Biochemist: How does this 69-residue minibinder sit on its target, ribonuclease HII from Halobacterium salinarum?

Target: MARFGVDEAGKGPVLGSMFAAAVAGDPAAVPDGVADSKRLSADRRAELDDRVRASMRVGVAEVPVDRIDDPETDMNTLTVAAQADALGRVVADGMAGYVDAGDVNEQRFGRRVANRVAADVAVTAEHGADDEYDLVAAASIVAKVARDAHVDALAAAFDADIGSGYPSDSTTREFLAAYVREHGELPECARASWQTSRDALGAAEQSALDEF

Starting binder: PPFLTRYDLEDPEKFIRAFALLMFENKENKGIFDELLPEEQAVVKAFLEKNGMTYEQLVEKAEEVMEDR

Co-folded model of the target and the binder:
């Protein structure tokens, strides 16, 4: 019986979009190796993504920076919407499956996802669902590959090493600092609502004052 | 029960992951402490004291944890 798994990637970065992915089909058709998704190289993830897309139905939804920065929304609501959008592309009435919970309240998150999908689906949300269910692990891979490609495209667009786009990545912080120093503003790919972005603006302003 | 009070302070990795979830739910709000319930603020203070950690160090570790997501 066909089932589904849903996950997202890119909730944490200061640069770029968040992606949600849904994978639907027979659980027996999930490619071998998806369960190790957290330990995979980027090349292995891309290989598994190809195999997942070849054997399963896949939906992807992107949440761009301007939606992430919208003060009228929050990350939990955006994650629900993205997962529901991805899921809605691949499901039919009567299907059931697991989603990785993007909210501290698992049951509320699952109900919110189900309520936004037009099809009548049974959603079970769990923290760490990608560790427990192969379809969710497959969705995690698809979302991460979409995020990886997005970061590569951003690096190419800026002709720069932007790192992973995560706040803890020193290359990412160096990119932000250099861009703000040169241009007087954040790059368009930066999530302006994030404290790391505000810190980069503040540091550049203070450095300019100290020089003159 | 308030979310952070569900976590055993003897398991620092799980506590840091839970803290990271709250911080990034709120768009990387490094000052999330001020928005926690009083009971959760007390648990964070106890965690910091038990582990000899500053709040800034907790934020840094939470950012590192989120690189897995």

Structural biologist: The structures and binding outcomes here are all computational estimates, not measurements. A binder loop carrying Lys27, Glu28 and Lys30 lies around target Trp194 to Thr196. The binder's second helix rests Phe24 on target Gly12, while its C-terminal Arg69 pairs with target Glu8 and Asp100.

Biochemist: What happens with glycine in place of both Lys27 and Asn29 in the binder?

Structural biologist: Predicted affinity falls sharply, and no reliable pose emerges. Lys27 normally hydrogen-bonds to the backbone of target Ile68, Asp70 and Thr73, whereas Asn29 has no steady contact. Two glycines may leave the loop too flexible.

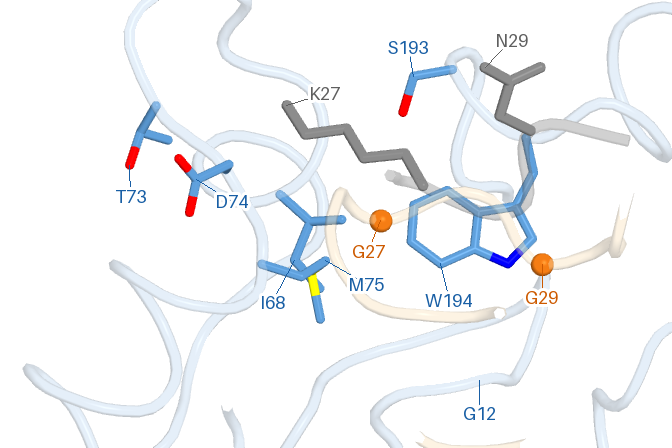
Glycines replace Lys27 and Asn29 near target Thr73 and Trp194, with old side chains gray, new ones orange and target residues blue. Each close-up shows one of several predicted models, with close polar atoms joined by dashes; the discussion ignores those that don't recur across predictions.

Biochemist: And phenylalanine in place of Glu28, glycine in place of Lys30 and lysine in place of Glu63?

Structural biologist: That variant is far less likely to bind, by the model, and its placement is uncertain. It removes two side chains that hydrogen-bond to target Thr196, along with Lys30's salt bridge to target Asp199. Those losses probably matter more than changing peripheral Glu63.

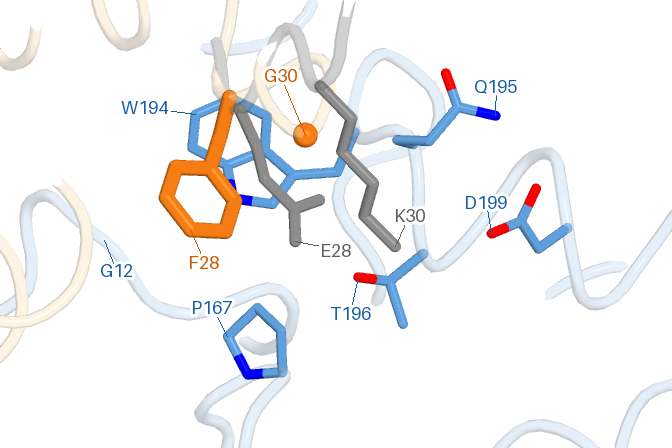
Phenylalanine and glycine replace Glu28 and Lys30 near target Thr196 and Asp199.

Biochemist: What about aspartate in place of Phe3 and serine in place of Glu67?

Structural biologist: The pair is predicted to be neutral. Loop position 3 leaves target Val104, but binder Arg6 and Ala18 settle there, perhaps compensating. In the fourth helix, Ser67 only grazes target Tyr166 and Ser168, which glutamate engages more closely.

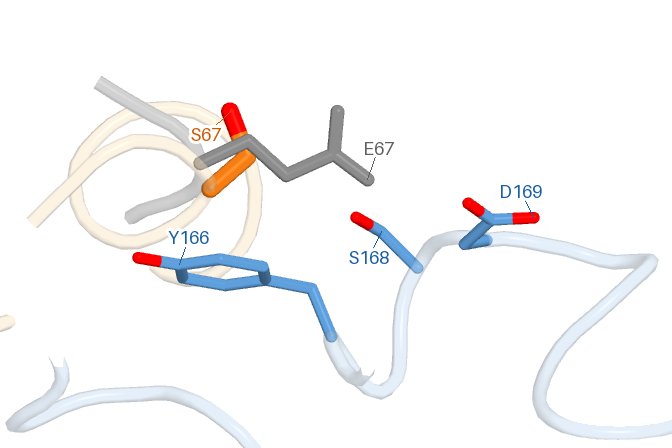
Serine replaces Glu67 near target Tyr166 and Ser168.

Biochemist: Asparagine in place of Lys30, with leucine in place of Glu67?

Structural biologist: This underperforms badly in silico, without a dependable pose. Asparagine cannot keep the salt bridge to target Asp199, nor leucine the hydrogen bond to target Ser168. Either loss could contribute.

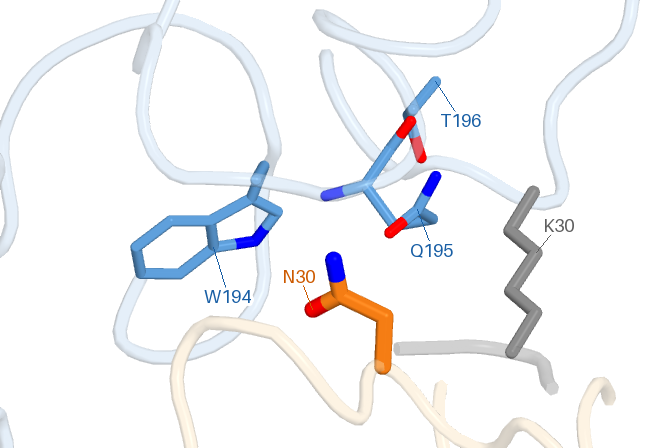
Asparagine replaces Lys30 near target Gln195 and Thr196, with the old binder overlaid on the new pose.

Biochemist: Suppose aspartate in place of Phe3 comes with glycine in place of Lys27.

Structural biologist: Predicted affinity rises, making this the current lead. Lys27's hydrogen bonds disappear, but binder Ala18 meets target Val104, and binder Leu21 meets target Gly102 and Asp103. Binder Glu25 also no longer crowds that aspartate. Better helix packing and less repulsion may explain the gain.

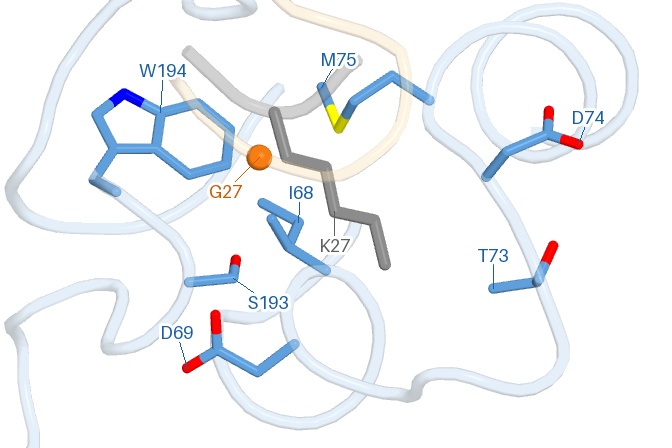
Glycine replaces Lys27 near target Ile68, Thr73 and Trp194.

Biochemist: From there, tyrosine in place of Glu63 and serine in place of Glu67?

Structural biologist: Predicted affinity hardly moves, so neither is kept. Tyr63 adds packing against target Pro167, and Ser67 preserves the hydrogen bond to target Ser168 but loses the packing on neighboring Tyr166. The effects may cancel.

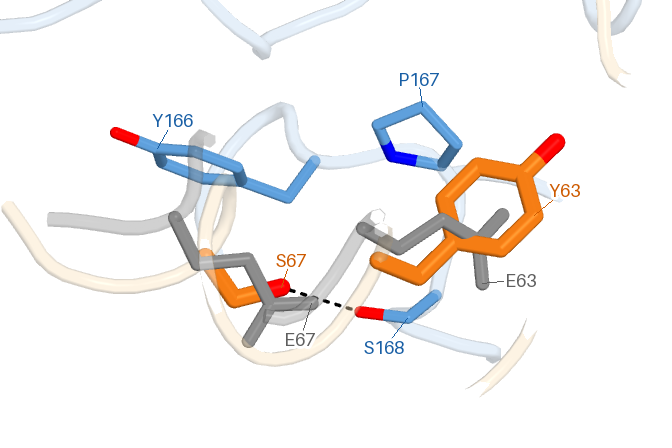
Tyrosine and serine replace Glu63 and Glu67 near target Pro167 and Ser168.

Biochemist: How about lysine in place of both Gly27 and Arg69?

Structural biologist: Together they are predicted to be deleterious. Lys27 regains its hydrogen bonds, and position 69 trades target Asp130, its partner in the current lead, for target Asp7, Glu8 and Asp100. However, binder Glu25 again approaches target Asp103, and that repulsion might outweigh the additions.

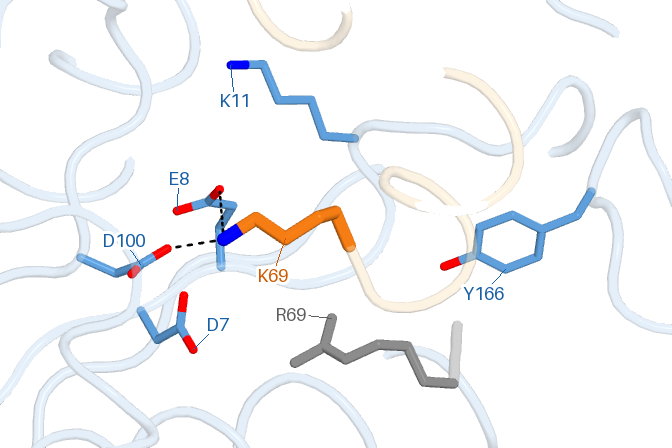
Lysine replaces Arg69 near target Asp7, Glu8 and Asp100, with the old binder overlaid.

Biochemist: Serine in place of Arg17 and phenylalanine in place of Glu25?

Structural biologist: This second-helix variant underperforms in silico. Phe25 lies against target Asp74 and Asn76, but short Ser17 loses arginine's contact with target His127. The helix also gives up packing at target Val104 and Gly102, suggesting a poorer fit.

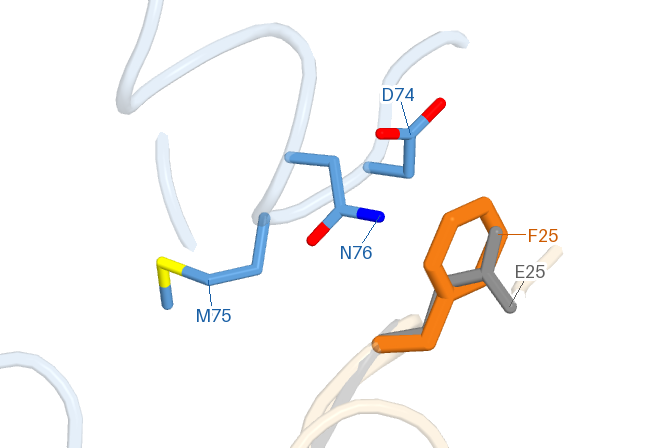
Phenylalanine replaces Glu25 near target Asp74 and Asn76.

Biochemist: What of tyrosine in place of Pro2 and leucine in place of Ala18?

Structural biologist: Binding becomes much less likely, by the model, with no trustworthy pose. Ala18 sits against target Val104, where leucine may be too bulky. Pro2 has no lasting target contact, though it could shape the binder's N-terminus.

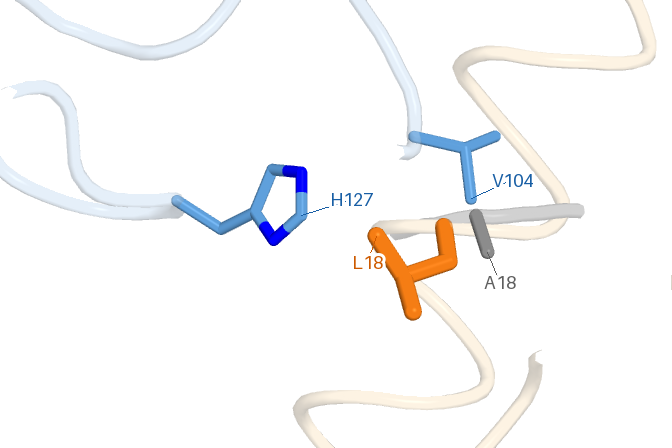
Leucine replaces Ala18 near target Val104 and His127, with the old binder overlaid.

Biochemist: Histidine in place of Glu25, plus tyrosine in place of Gly27?

Structural biologist: Predicted affinity drops steeply, and the arrangement is unresolved. In the current lead, Glu25's backbone bonds to that of target Met75, and Gly27 brushes target Ser193 and Trp194. Rings may crowd this stretch.

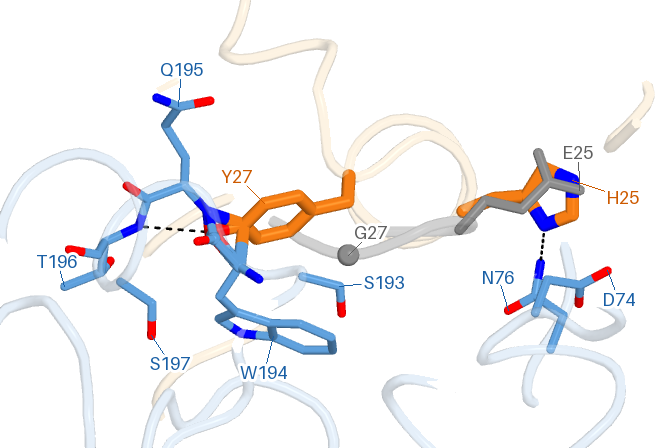
Histidine and tyrosine replace Glu25 and Gly27 near target Asp74 and Trp194.

Biochemist: And leucine in place of Val59 with glycine in place of Asp68?

Structural biologist: That is predicted to be strongly deleterious, leaving no convincing pose. The contacts don't explain it: Val59 has no steady target partner, and Asp68 only skims target Lys144.

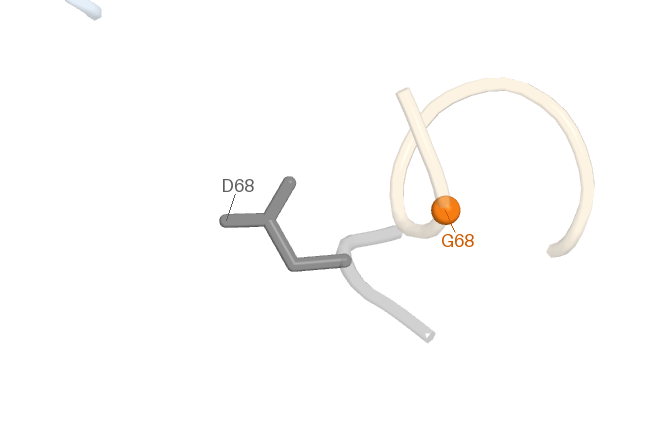
Glycine replaces Asp68, with the old binder overlaid and no target residue close enough to draw.

Biochemist: What if glycine in place of Asp68 accompanies tyrosine in place of Ala18?

Structural biologist: Predicted affinity again plunges, and the binder cannot be placed reliably. Tyrosine may clash with target Val104, while glycine may loosen the binder's tail. Neither effect is isolated.

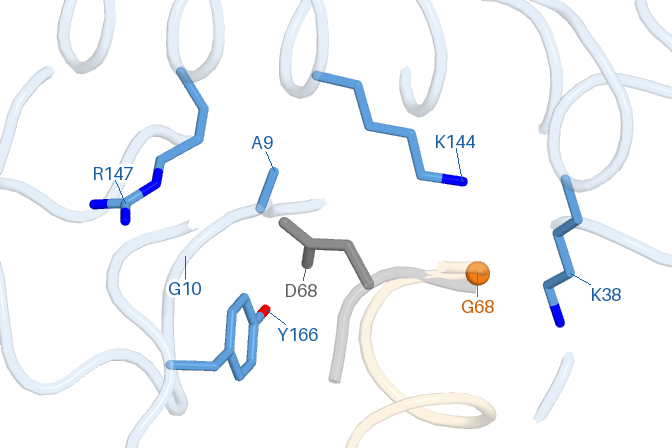
Glycine replaces Asp68 near target Lys38, Lys144 and Tyr166.

Biochemist: Serine in place of Glu25 and lysine in place of Arg69?

Structural biologist: These are predicted to be slightly beneficial, and both enter the current lead. Ser25 keeps the backbone bond to target Met75 without putting negative charge beside target Asp74. Lys69 pairs with target Asp7, Glu8 and Asp100. Both mutations plausibly suit these acidic surroundings.

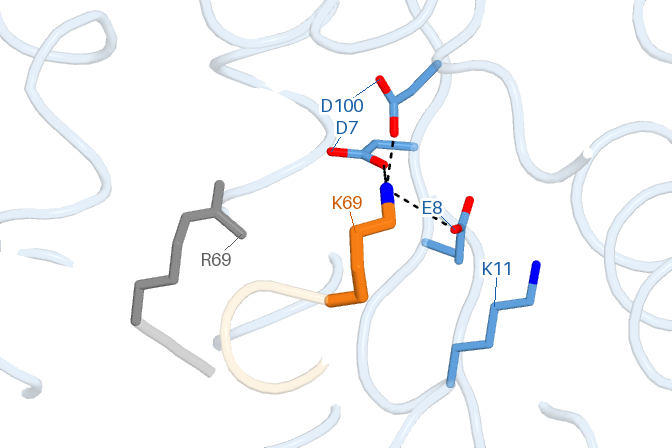
Lysine replaces Arg69 beside target Asp7, Glu8 and Asp100, with the old binder overlaid.

Biochemist: Now histidine in place of Lys30, asparagine in place of Met66 and phenylalanine in place of Glu67?

Structural biologist: The variant underperforms heavily in silico. Asn66 loses methionine's packing against target Lys11 and Gly12, and Phe67 cannot hydrogen-bond to target Ser168. Although His30 rests on target Gln195, the second helix sheds contacts with target His127 and Val104, suggesting wider disruption.

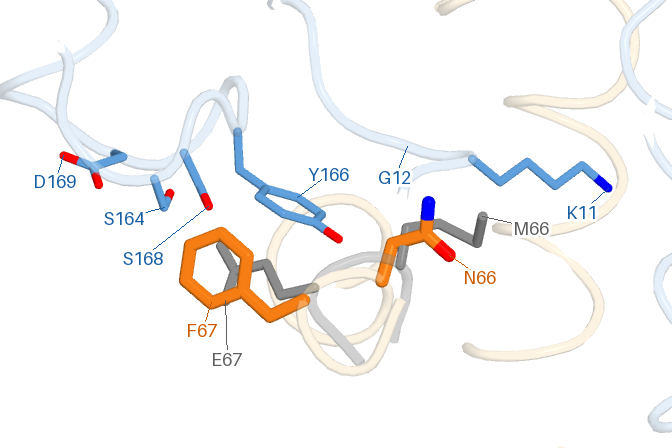
Asparagine and phenylalanine replace Met66 and Glu67 near target Lys11, Gly12 and Tyr166.

Biochemist: Lysine in place of Gly27 with tyrosine in place of Glu63?

Structural biologist: The prediction is neutral, so the current lead stands. Lys27 recovers its bonds to the target backbone and Tyr63 meets target Pro167. Perhaps offsetting this, binder Glu28 leaves that proline and binder Phe24 leaves target Trp194.

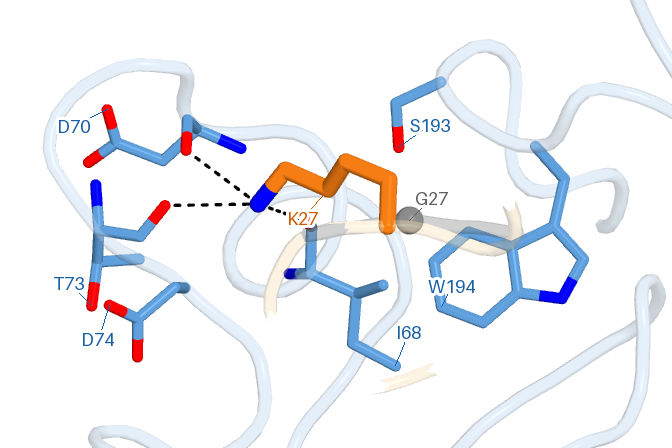
Lysine replaces Gly27 near target Ile68, Asp70 and Thr73.

Biochemist: Alanine in place of Ser25 and isoleucine in place of Leu37?

Structural biologist: Predicted affinity is essentially unchanged, and neither carries forward. Alanine retains the backbone bond to target Met75, suggesting serine's hydroxyl is dispensable. Loop position 37 has no steady target contact either way.

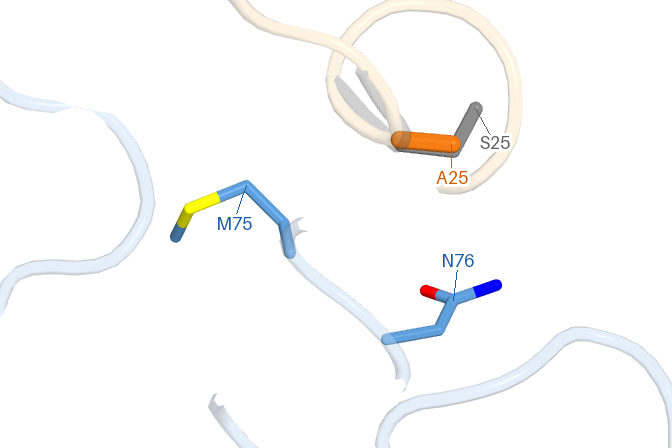
Alanine replaces Ser25 near target Met75 and Asn76.

Biochemist: What about leucine in place of Arg17, histidine in place of Gly27 and alanine in place of Lys30?

Structural biologist: By the model, this is far less likely to bind, and no clear pose results. Arg17's packing against target His127 may be missed, or the altered loop may fit poorly beside target Trp194.

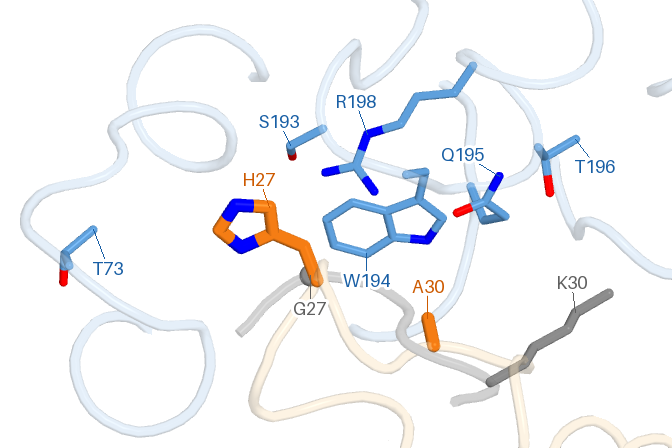
Histidine and alanine replace Gly27 and Lys30 near target Trp194 and Gln195.

Biochemist: Arginine in place of Asn26, lysine in place of Gly27 and serine in place of Glu67?

Structural biologist: This outperforms in silico and becomes the current lead. Lys27 bonds to the backbone of target Ile68, Asp70 and Thr73 while lying against target Ser193 and Trp194. Binder Lys69 adds backbone bonds to target Lys11 and Gly12. Arg26 has no steady partner and Ser67 makes only glancing contact, so any help from them is probably indirect.

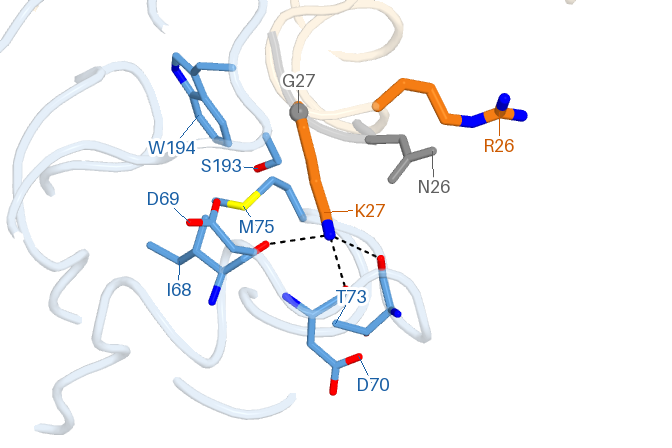
Arginine and lysine replace Asn26 and Gly27 near target Asp70, Thr73 and Trp194.

Biochemist: And glycine in place of Lys27, leucine in place of Val59 and lysine in place of Ser67?

Structural biologist: Predicted affinity falls, so none is kept. Gly27 forfeits lysine's hydrogen bonds, Leu59 has no steady target contact, and Lys67 merely brushes target Tyr166. Losing Lys27 may cost more once Glu25 is gone, though the mutations aren't separated.

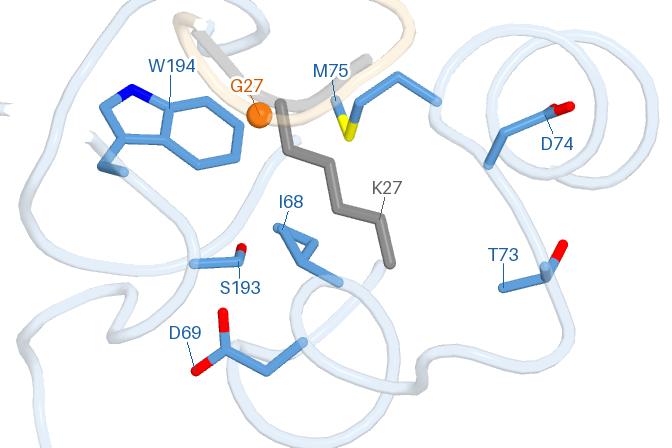
Glycine replaces Lys27 beside target Ile68, Thr73 and Trp194.

Biochemist: Which design comes out best overall?

Structural biologist: The current lead, with predicted affinity far above the start. It carries Asp3, Ser25, Arg26, Ser67 and Lys69, with the original Lys27 restored.

Its sequence: PPDLTRYDLEDPEKFIRAFALLMFSRKENKGIFDELLPEEQAVVKAFLEKNGMTYEQLVEKAEEVMSDK

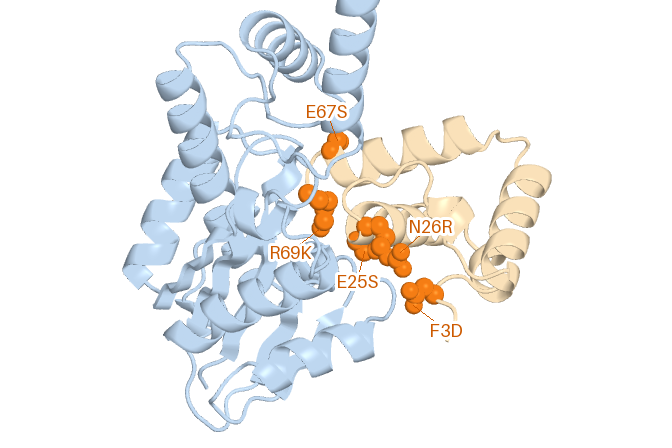
The whole final complex shows the target pale blue, the binder pale orange and side chains differing from the start as orange spheres.

Biochemist: So what does this target want from a binder?

Structural biologist: The predictions favor a loop with Lys27 reaching the target backbone around Asp70, and Glu28 hydrogen-bonding to target Thr196. Along the second helix, they favor Arg17 against target His127, small Ala18 and hydrophobic Leu21 against target Val104, and aromatic Phe24 against target Gly12 and Trp194. Small, uncharged residues suit position 25, whose backbone bonds to target Met75. Toward the binder's ends, Asp3 pairs with target Arg108, Met66 rests on target Lys11, and Lys69 makes backbone bonds with target Gly10 to Gly12.

They disfavor bulk at binder position 18, rings at 25 or 27, glycine at 29 or 68, and replacing Lys30. All those mutations come with others, so these warnings are inferences, and position 27 shows how much a side chain's value can depend on the rest of the binder.